User: The target is the sporulation initiation inhibitor protein Soj from Eubacteriales.

Target sequence: MCKVIAIANQKGGVAKTTTTINLGAGLAKSGKKVVLVDADPQRHLTMGLGFPKNLKVTLKSMMENIIMGLEFDPKEAILHHEEGVDLIPSNKLLAGMDMSLFTVEDREKVLKEYLDLLKDEYDYILIDCMPSLGVIGHTITN

Starting antibody Fv: VH: QVQLKQSGPGLVQPSQSLSITCTVSGFSYDDYGVHWVRQSPGKGLEWLGVIGEGGYTRYNTPFTSRLSINKDNSKSQVFFKMNSLQSNDTAIYYCARVDFGRGILFQYWGQGTLVTVSA VL: DILLTQSPVILSVSPGERVSFSCRASQSVSNALHWYQQRTNGSPRLLIKYTNQLESGIPSRFSGSGSGTDFTLSINSVESEDIADYYCQQVRKRPLTFGAGTKLELK

Folding the sequences together gives this model.
């Protein structure tokens, strides 16, 4: 059964990003299939794993495909990291989503719908998120 | 500023194919979705389909067998092709841009391409 | 497919009058209903998004209201530049659909 865990921190992004990386790497070393999701437009997780900050195919791309009802490859955004975890990266364009047109529930439904397409591939999905996205799964706060 | 400019032939013989190019300008390399809509006296405004930034598509069911939408991101161009045109396909054809993060909004429209199919 | 029925087909009014356009959906579209203006020989122009949100650059005399299946576009005080066709569009479910339009003309 895939577990979805959202990691949020009220004091800023550095502690939550470190927690996400360490938990993910630990689970991967114990033999679990893990994908980390960078849902923060500041891209701390993406850059913290050593990936470029200007990636074109990202979480935003996947959420847009869900919104538009396209038939797409949900794994297209997945990057493989040498620590044995996978990453769905962020870019700065994620901040361009106009929250005034969506309820909190609508945004969470789009992300959940996307992540549901990946649940058969992974034991754990860890989401490094701003608090405004933090109700999709179990939330761990510092 | 965002502009969508359409090009393509305006007169089509029955059973021929229609090709329209929609060129999008005024963006950096932000991703975008492009929808196609036609307007005819008989059916009014009619949604035809969409292509997303990654090249994935969705077509309105009556058109799935004869519609193909493709793109070239390096040229900021979207290509609309519809086969086997008949007289009831006479319409003004539009491309329209969906702005990411604002849901499904046709905020930007091309100028339209009048397509006439001989009866 | 979700059918959008606009009424009336034609509105004839004098400058300065208030006018309302009706759009009824065959099933609920929640708030996912937009309004467009189309002048003669022009492309559609977005006026109102998501039922009641005024698009940037649209005069404040335009407003929208409603929910679910019953929607209204209003012009507080009609001006001569408002002569156009007006369309509603739902974006709740594919295929995306439009109403047949209401023509606004001045007496």
């Amino acid at each position: 059964m895939c577990k979805v865990i959202a990691i949020a921190n009220q004091k800023g992004g550095v502690a939550k990003t470190t927690t996400t990386i360490n938990l993910g790497a630990g689970l991967a070393k114990s033999g679990k299939k893990v994908v980390l999701v960078d849902a923060d437009p500041q891209r701390h997780l993406t850059m913290g794993l050593g990936f470029p900050k200007n990636l074109k195919v990202t979480l935003k791309s996947m959420m847009e495909n869900i919104i538009m009802g396209l038939e797409f490859d949900p794994k297209e955004a997945i990057l493989h990291h040498e620590e044995g975890v996978d990453l769905i990266p962020s870019n700065k364009l994620l901040a361009g989503m106009d929250m005034s047109l969506f309820t909190v529930e609508d945004r969470e439904k789009v992300l959940k719908e996307y992540l549901d397409l990946l649940k058969d591939e992974y034991d754990y999905i860890l989401i490094d998120c701003m608090p405004s996205l933090g109700v999709i799964g179990h939330t761990i706060t510092n | 500023q965002v502009q969508l400019k359409q090009s393509g032939p305006g007169l089509v013989q029955p059973s021929q194919s229609l090709s329209i190019t929609c060129t999008v300008s005024g963006f950096s390399y932000d991703d975008y979705g492009v929808h196609w809509v036609r307007q005819s006296p008989g059916k009014g405004l009619e949604w035809l389909g969409v292509i997303g930034e990654g090249g994935y598509t969705r077509y309105n069911t009556p058109f799935t067998s004869r519609l193909s939408i493709n793109k070239d991101n390096s040229k900021s161009q979207v290509f609309f092709k519809m086969n086997s045109l008949q007289s009831n396909d006479t319409a003004i054809y539009y491309c329209a841009r969906v702005d990411f993060g604002r849901g499904i909004l046709f905020q930007y429209w091309g100028q339209g391409t009048l397509v006439t199919v001989s009866a | 497919d979700i059918l959008l029925t606009q009424s009336p087909v034609i509105l004839s009014v004098s400058p300065g009058e208030r006018v309302s356009f009706s759009c009824r959906a065959s099933q609920s579209v929640s708030n996912a209903l937009h309004w467009y203006q189309q002048r003669t020989n022009g492309s559609p122009r977005l006026l109102i998004k998501y039922t009641n949100q005024l698009e940037s650059g649209i005069p404040s005399r335009f407003s929208g209201s409603g929910s679910g299946t019953d929607f209204t576009l209003s012009i507080n005080s009609v001006e001569s530049e408002d002569i156009a066709d007006y369309y509603c569009q739902q974006v709740r479910k594919r295929p995306l659909t439009f109403g047949a339009g209401t023509k606004l003309e001045l007496k």

Expert: All structures and binding changes here are computed predictions, not observations.

User: Numbering each chain sequentially, would you expect heavy-chain p.Asp31Ser, p.Arg58Ser and p.Gly101Ile to help engage the target?

Expert: No, they are predicted to hinder engagement. Originally, Asp31 in CDR-H1 forms a salt bridge with target Lys60, while Arg58 in CDR-H2 and Gly101 in CDR-H3 hydrogen-bond to the backbones of target Gly69 and Asp98. Serine lacks the charge and reach of the first two, but the candidate has no reliable pose to confirm a cause.

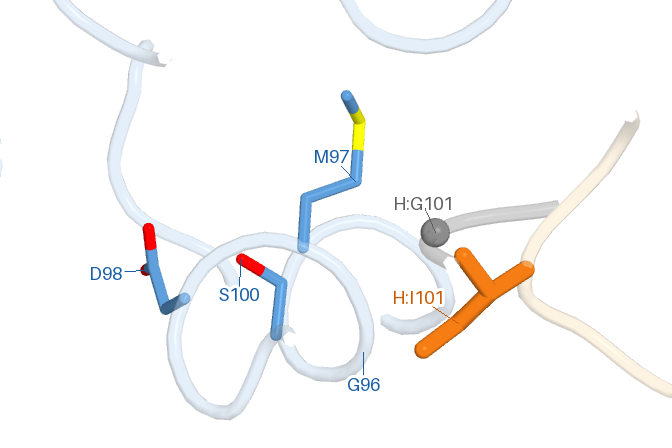
Heavy-chain p.Gly101Ile near target Met97 and Asp98, with old side chains gray, new ones orange and target residues blue. Each close-up shows one of several predicted models, with close polar atoms joined by dashes; the discussion ignores those that don't recur across predictions.

User: Would heavy-chain p.Tyr32Lys, p.Phe100Gln and p.Gly103Ser make a stronger or weaker candidate?

Expert: Weaker, the prediction suggests. Tyr32 and Gly103 only graze the target, whereas Phe100 in CDR-H3 rests against target Lys60, Glu64 and Met97. Losing that ring may matter, though the new arrangement is uncertain.

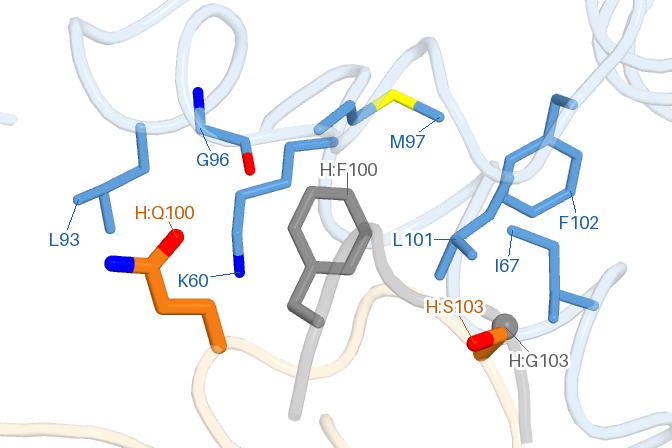
Heavy-chain p.Phe100Gln and p.Gly103Ser overlaid on the earlier pose, near target Lys60, Ile67 and Met97.

User: Which way does binding move with heavy-chain p.Tyr56Arg and p.Gly101Leu plus light-chain p.Gln53Ile and p.Arg94Lys?

Expert: Downward, as modelled. Heavy-chain Tyr56 in CDR-H2 lies along target Leu70 through Asp73 and hydrogen-bonds to Asp73 and Glu76. Light-chain Arg94 in CDR-L3 bonds to the target Met68 backbone. Both anchors are replaced, and with no dependable pose, blame cannot be assigned.

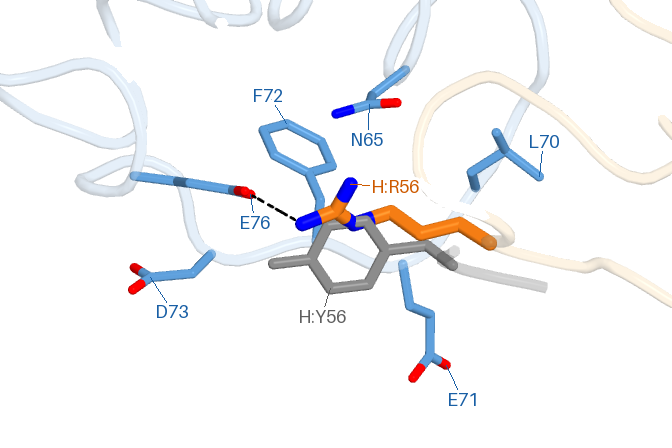
Heavy-chain p.Tyr56Arg near target Leu70, Phe72 and Glu76.

User: Are heavy-chain p.Phe100His, p.Arg102Gly and p.Ile104Thr neutral together?

Expert: Yes, about neutral in the prediction. In CDR-H3, firm packing on target Lys60, Glu64, Met97 and Ile67 gives way to glancing contacts, and heavy-chain Tyr56 loses its bond to target Asp73. These losses don't explain the tie. The starting design remains the incumbent.

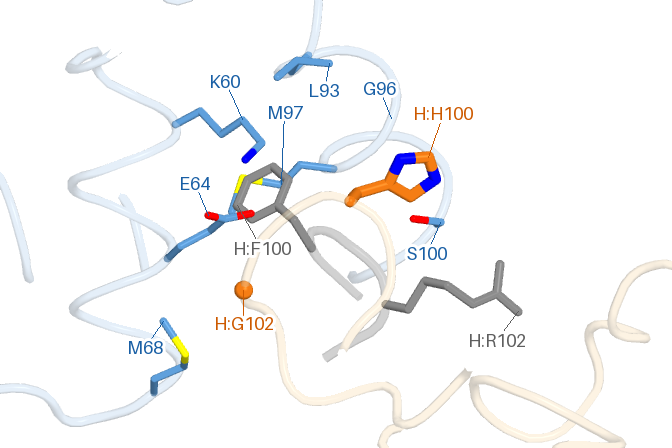
Heavy-chain p.Phe100His and p.Arg102Gly near target Lys60, Glu64 and Met68.

User: What would you expect from heavy-chain p.Phe100Leu alone?

Expert: Expect weaker binding. Leucine stays hydrophobic but may fit less well than the flat ring against target Lys60, Glu64 and Met97. Its placement is unresolved.

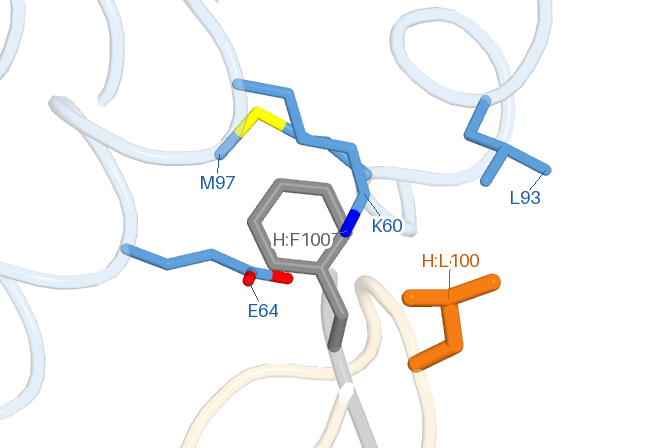
Heavy-chain p.Phe100Leu near target Lys60, Glu64 and Met97.

User: Would you expect heavy-chain p.Gly54Leu to help?

Expert: Yes, it is predicted to help. This CDR-H2 glycine has no stable target contact, whereas leucine reaches target Val57. The new hydrophobic packing plausibly explains the gain, and this candidate becomes the incumbent.

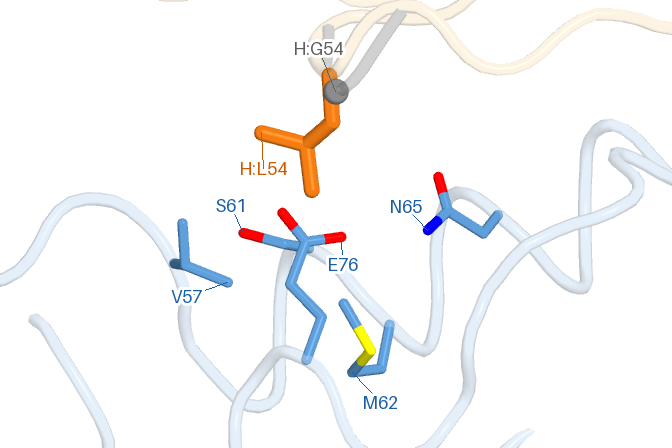
Heavy-chain p.Gly54Leu near target Val57 and Ser61.

User: Would heavy-chain p.Gly52Leu make a stronger or weaker candidate?

Expert: Much weaker, by prediction. Gly52, also in CDR-H2, just brushes target Leu70, and the leucine candidate finds no convincing pose. There may be no room for a side chain, or the loop may need glycine's backbone freedom.

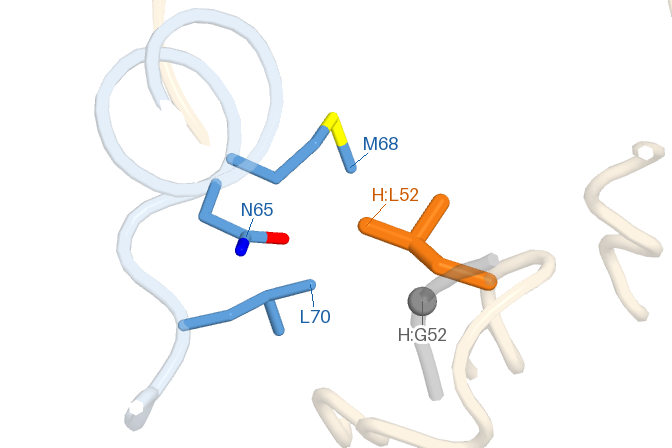
Heavy-chain p.Gly52Leu near target Asn65, Met68 and Leu70.

User: Which way does binding move with heavy-chain p.Tyr32His, p.Gly52Met and p.Thr57Arg?

Expert: Sharply downward in the model. The original residues only skim target Met68, Leu70 and Glu71, so there is little contact to lose. Bulk at position 52 is again a suspect, although the pose is uncertain and the mutations are not separated.

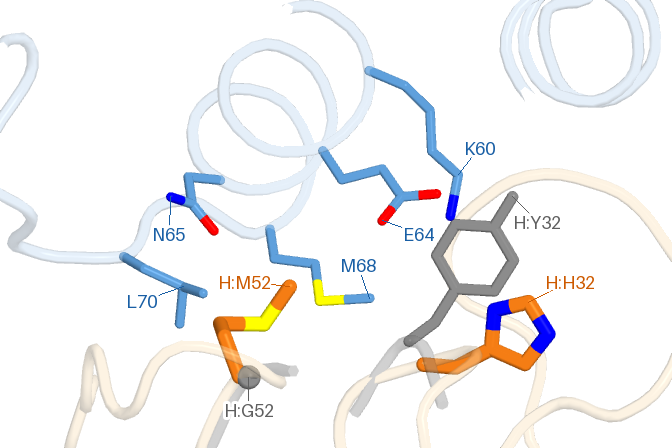
Heavy-chain p.Gly52Met and p.Tyr32His overlaid on the earlier pose, near target Glu64, Met68 and Leu70.

User: Are heavy-chain p.Tyr56Phe and p.Gly103Ser with light-chain p.Arg94Asn neutral?

Expert: No, they are predicted to be very detrimental. Phenylalanine keeps the ring but lacks the hydroxyl for bonding to target Glu76, and asparagine may fall short of target Gly69, where arginine rests. No trustworthy pose settles which mutation matters.

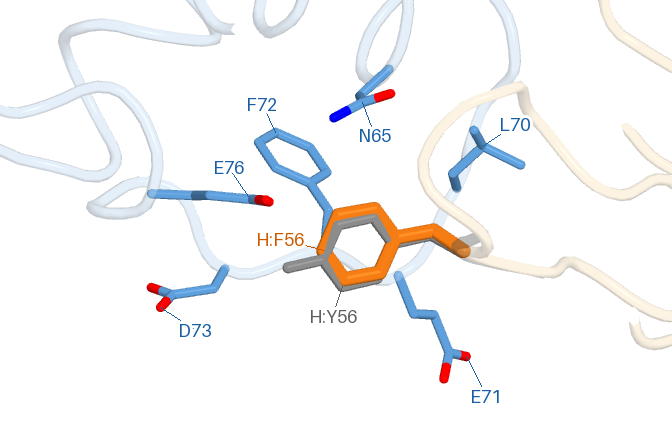
Heavy-chain p.Tyr56Phe overlaid on the earlier pose, near target Leu70, Phe72 and Glu76.

User: What would you expect from heavy-chain p.Tyr56Lys and p.Arg58Leu with light-chain p.Arg94Ser?

Expert: Expect much weaker binding. In the incumbent, heavy-chain Arg58 bonds to the target Gly69 backbone and pairs with target Glu71, and leucine's side chain can do neither. All three original residues grip target Gly69 through Phe72, so that loop probably loses its support, though the pose is unresolved.

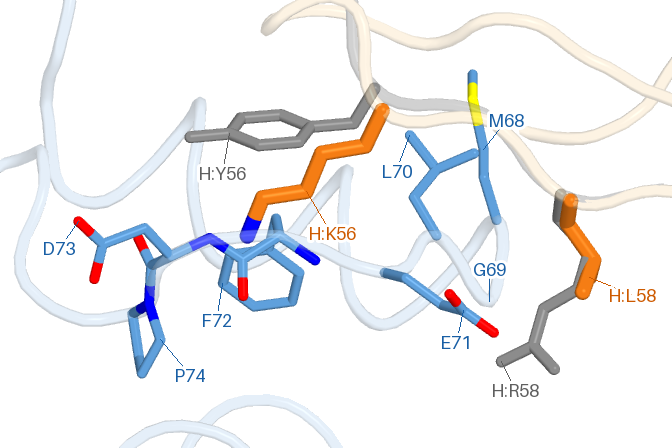
Heavy-chain p.Tyr56Lys and p.Arg58Leu overlaid on the earlier pose, near target Gly69, Leu70 and Glu71.

User: Would heavy-chain p.Tyr56Gln, p.Thr57Ile and p.Ile104Phe with light-chain p.Arg94Lys help?

Expert: No, they are predicted to hinder engagement badly, leaving no credible pose. Heavy-chain Thr57 and Ile104 have only light contacts, while glutamine gives up the ring lying on target Leu70 and Phe72. Each Tyr56 replacement so far accompanies a light-chain Arg94 mutation, so their effects are entangled.

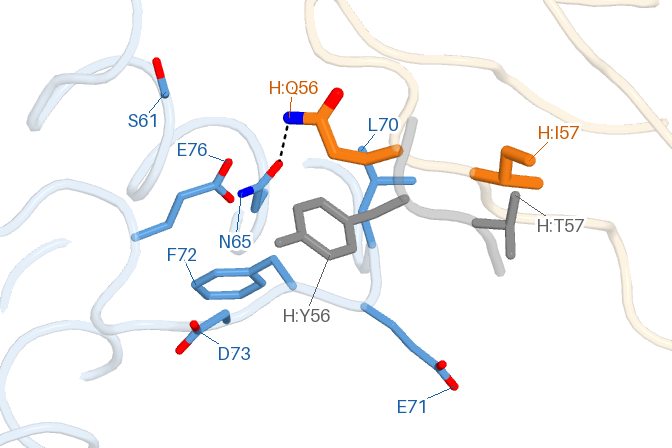
Heavy-chain p.Tyr56Gln and p.Thr57Ile near target Leu70, Glu71 and Phe72.

User: Would heavy-chain p.Arg102Gln with light-chain p.Tyr50Ile and p.Arg94His make a stronger or weaker candidate?

Expert: Stronger, as computed, and it becomes the incumbent. Light-chain His94 keeps the contact with target Gly69 and adds packing and a backbone hydrogen bond at Met68, so arginine is not essential there. In CDR-L2, Ile50 meets target Leu101 where tyrosine met Phe102. Heavy-chain Gln102 stays peripheral. The histidine may contribute, but it is not isolated.

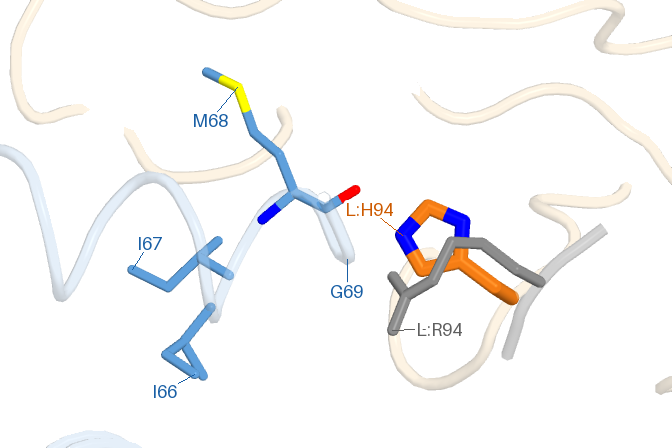
Light-chain p.Arg94His near target Ile67, Met68 and Gly69.

User: Which way does binding move with heavy-chain p.Tyr29Leu, p.Phe100Asn and p.Gly101Leu plus light-chain p.Gln53Tyr?

Expert: Sharply upward in the model, giving a new incumbent. Heavy-chain Leu101 covers target Lys60, Glu64, Gly96 and Met97, partly taking over from Phe100, while Asn100 hydrogen-bonds to target Glu64 and contacts Ile67 and Met68. Light-chain Tyr53 trades a backbone bond to target Ser100 for packing on target Leu101. Heavy-chain position 29 lets go of target Leu93.

Fuller packing by CDR-H3 may drive the gain, but p.Gly101Leu also appears in an earlier, weaker candidate, so context seems to matter.

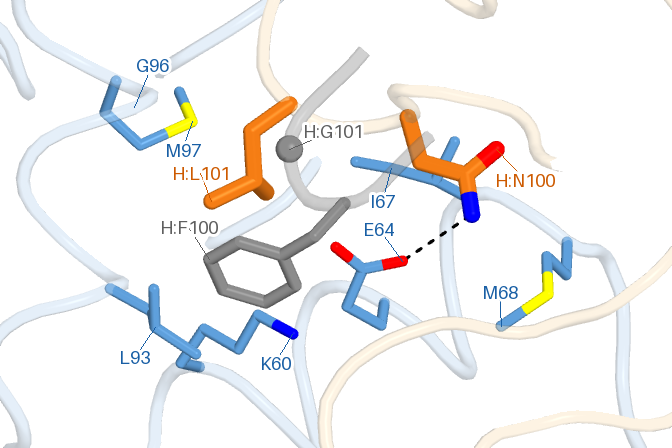
Heavy-chain p.Gly101Leu and p.Phe100Asn near target Lys60, Glu64 and Met97.

User: Is heavy-chain p.Gly103Ser neutral on its own?

Expert: No, it is predicted to be detrimental. Glycine lightly touches target Phe102, serine makes no lasting contact, and heavy-chain Asn100 loses its hold on target Glu64 and Ile67. Glycine probably permits the CDR-H3 shape that positions its neighbors.

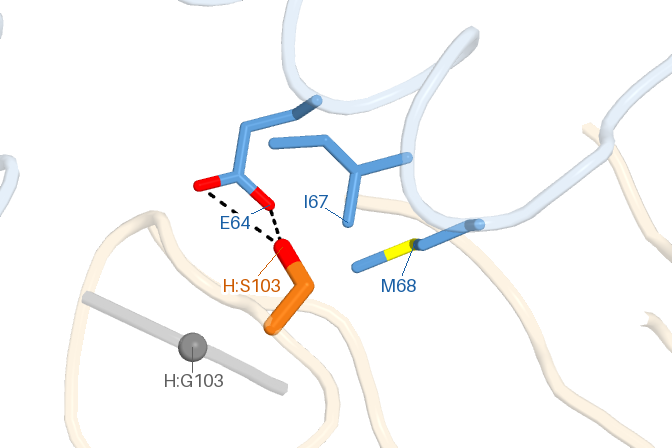
Heavy-chain p.Gly103Ser near target Glu64, Ile67 and Met68, with the old binder overlaid on the new pose.

User: What would you expect from heavy-chain p.Asn100Phe?

Expert: Expect roughly unchanged binding, so the incumbent stays. The ring gives up asparagine's hydrogen bond to target Glu64 but packs against target Lys60, Met63, Glu64 and Ile67, and gains and losses elsewhere seem to balance. Asparagine is thus unlikely to explain the earlier jump alone.

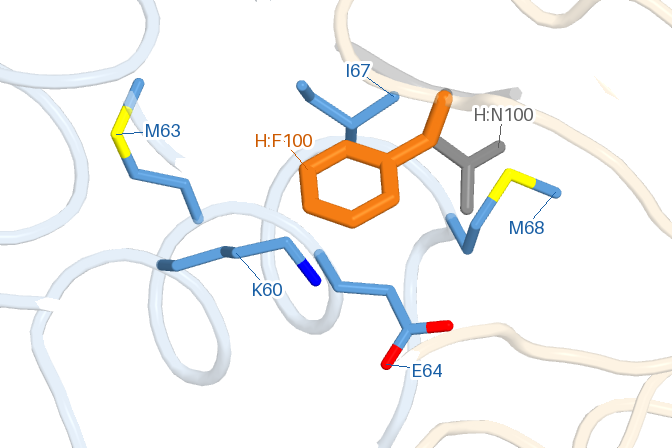
Heavy-chain p.Asn100Phe near target Lys60, Met63, Glu64 and Ile67.

User: Would heavy-chain p.Leu54Glu and p.Arg58Met with light-chain p.Asn31Leu and p.Tyr53Asn help?

Expert: No, they are predicted to hinder engagement severely. Glutamate puts a charge where leucine packs on target Val57 and Ser61, methionine cannot copy arginine's bond to target Gly69, and asparagine replaces the ring on target Leu101. Any could contribute, as no clear pose emerges.

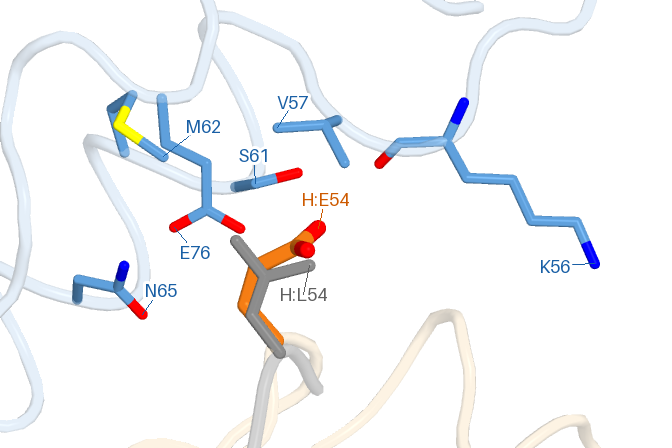
Heavy-chain p.Leu54Glu overlaid on the earlier pose, near target Val57 and Ser61.

User: Would heavy-chain p.Gly52Ala, p.Glu53Arg and p.Leu54Ile with light-chain p.Arg92Lys make a stronger or weaker candidate?

Expert: Much weaker, by prediction. Heavy-chain Glu53 pairs with target Lys60 and hydrogen-bonds to Ser61, so reversing its charge may cause repulsion. Gly52 also gains a side chain, and light-chain Arg92's salt bridge to target Asp106 may shift. Without a reliable pose, these remain inferences.

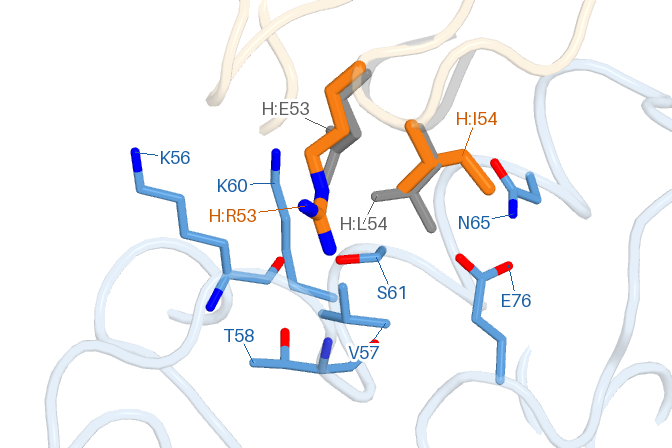
Heavy-chain p.Glu53Arg and p.Leu54Ile overlaid on the earlier pose, near target Val57, Lys60 and Ser61.

User: Which design is best overall, and what does this target want?

Expert: The incumbent, which is predicted to bind far better than the start, with a confidently modelled interface. It carries heavy-chain p.Tyr29Leu, p.Gly54Leu, p.Phe100Asn, p.Gly101Leu and p.Arg102Gln, and light-chain p.Tyr50Ile, p.Gln53Tyr and p.Arg94His.

Final sequence: VH: QVQLKQSGPGLVQPSQSLSITCTVSGFSLDDYGVHWVRQSPGKGLEWLGVIGELGYTRYNTPFTSRLSINKDNSKSQVFFKMNSLQSNDTAIYYCARVDNLQGILFQYWGQGTLVTVSA VL: DILLTQSPVILSVSPGERVSFSCRASQSVSNALHWYQQRTNGSPRLLIKITNYLESGIPSRFSGSGSGTDFTLSINSVESEDIADYYCQQVRKHPLTFGAGTKLELK

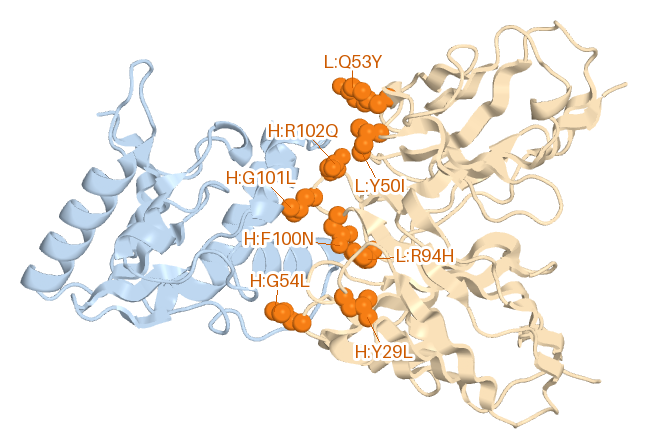
The final complex, with the target pale blue, the binder pale orange and side chains differing from the start as orange spheres.

The predictions favor hydrophobic cover: heavy-chain Leu54 on target Val57, heavy-chain Leu101 near target Met97, and light-chain Ile50 and Tyr53 on target Leu101. Of these, only Leu54's benefit is isolated. Heavy-chain position 100 accepts asparagine or phenylalanine beside target Glu64.

They also favor keeping heavy-chain Tyr56 and Arg58 and light-chain His94 along target Met68 through Glu76, combining packing with hydrogen bonds. Acidic heavy-chain Asp30 and Glu53 suit target Lys56 and Lys60, and basic light-chain Arg92 suits target Asp106.

They disfavor replacing heavy-chain Gly52 or Gly103 and, less certainly, removing Tyr56 or placing a charge at heavy-chain position 54 or a positive one at 53.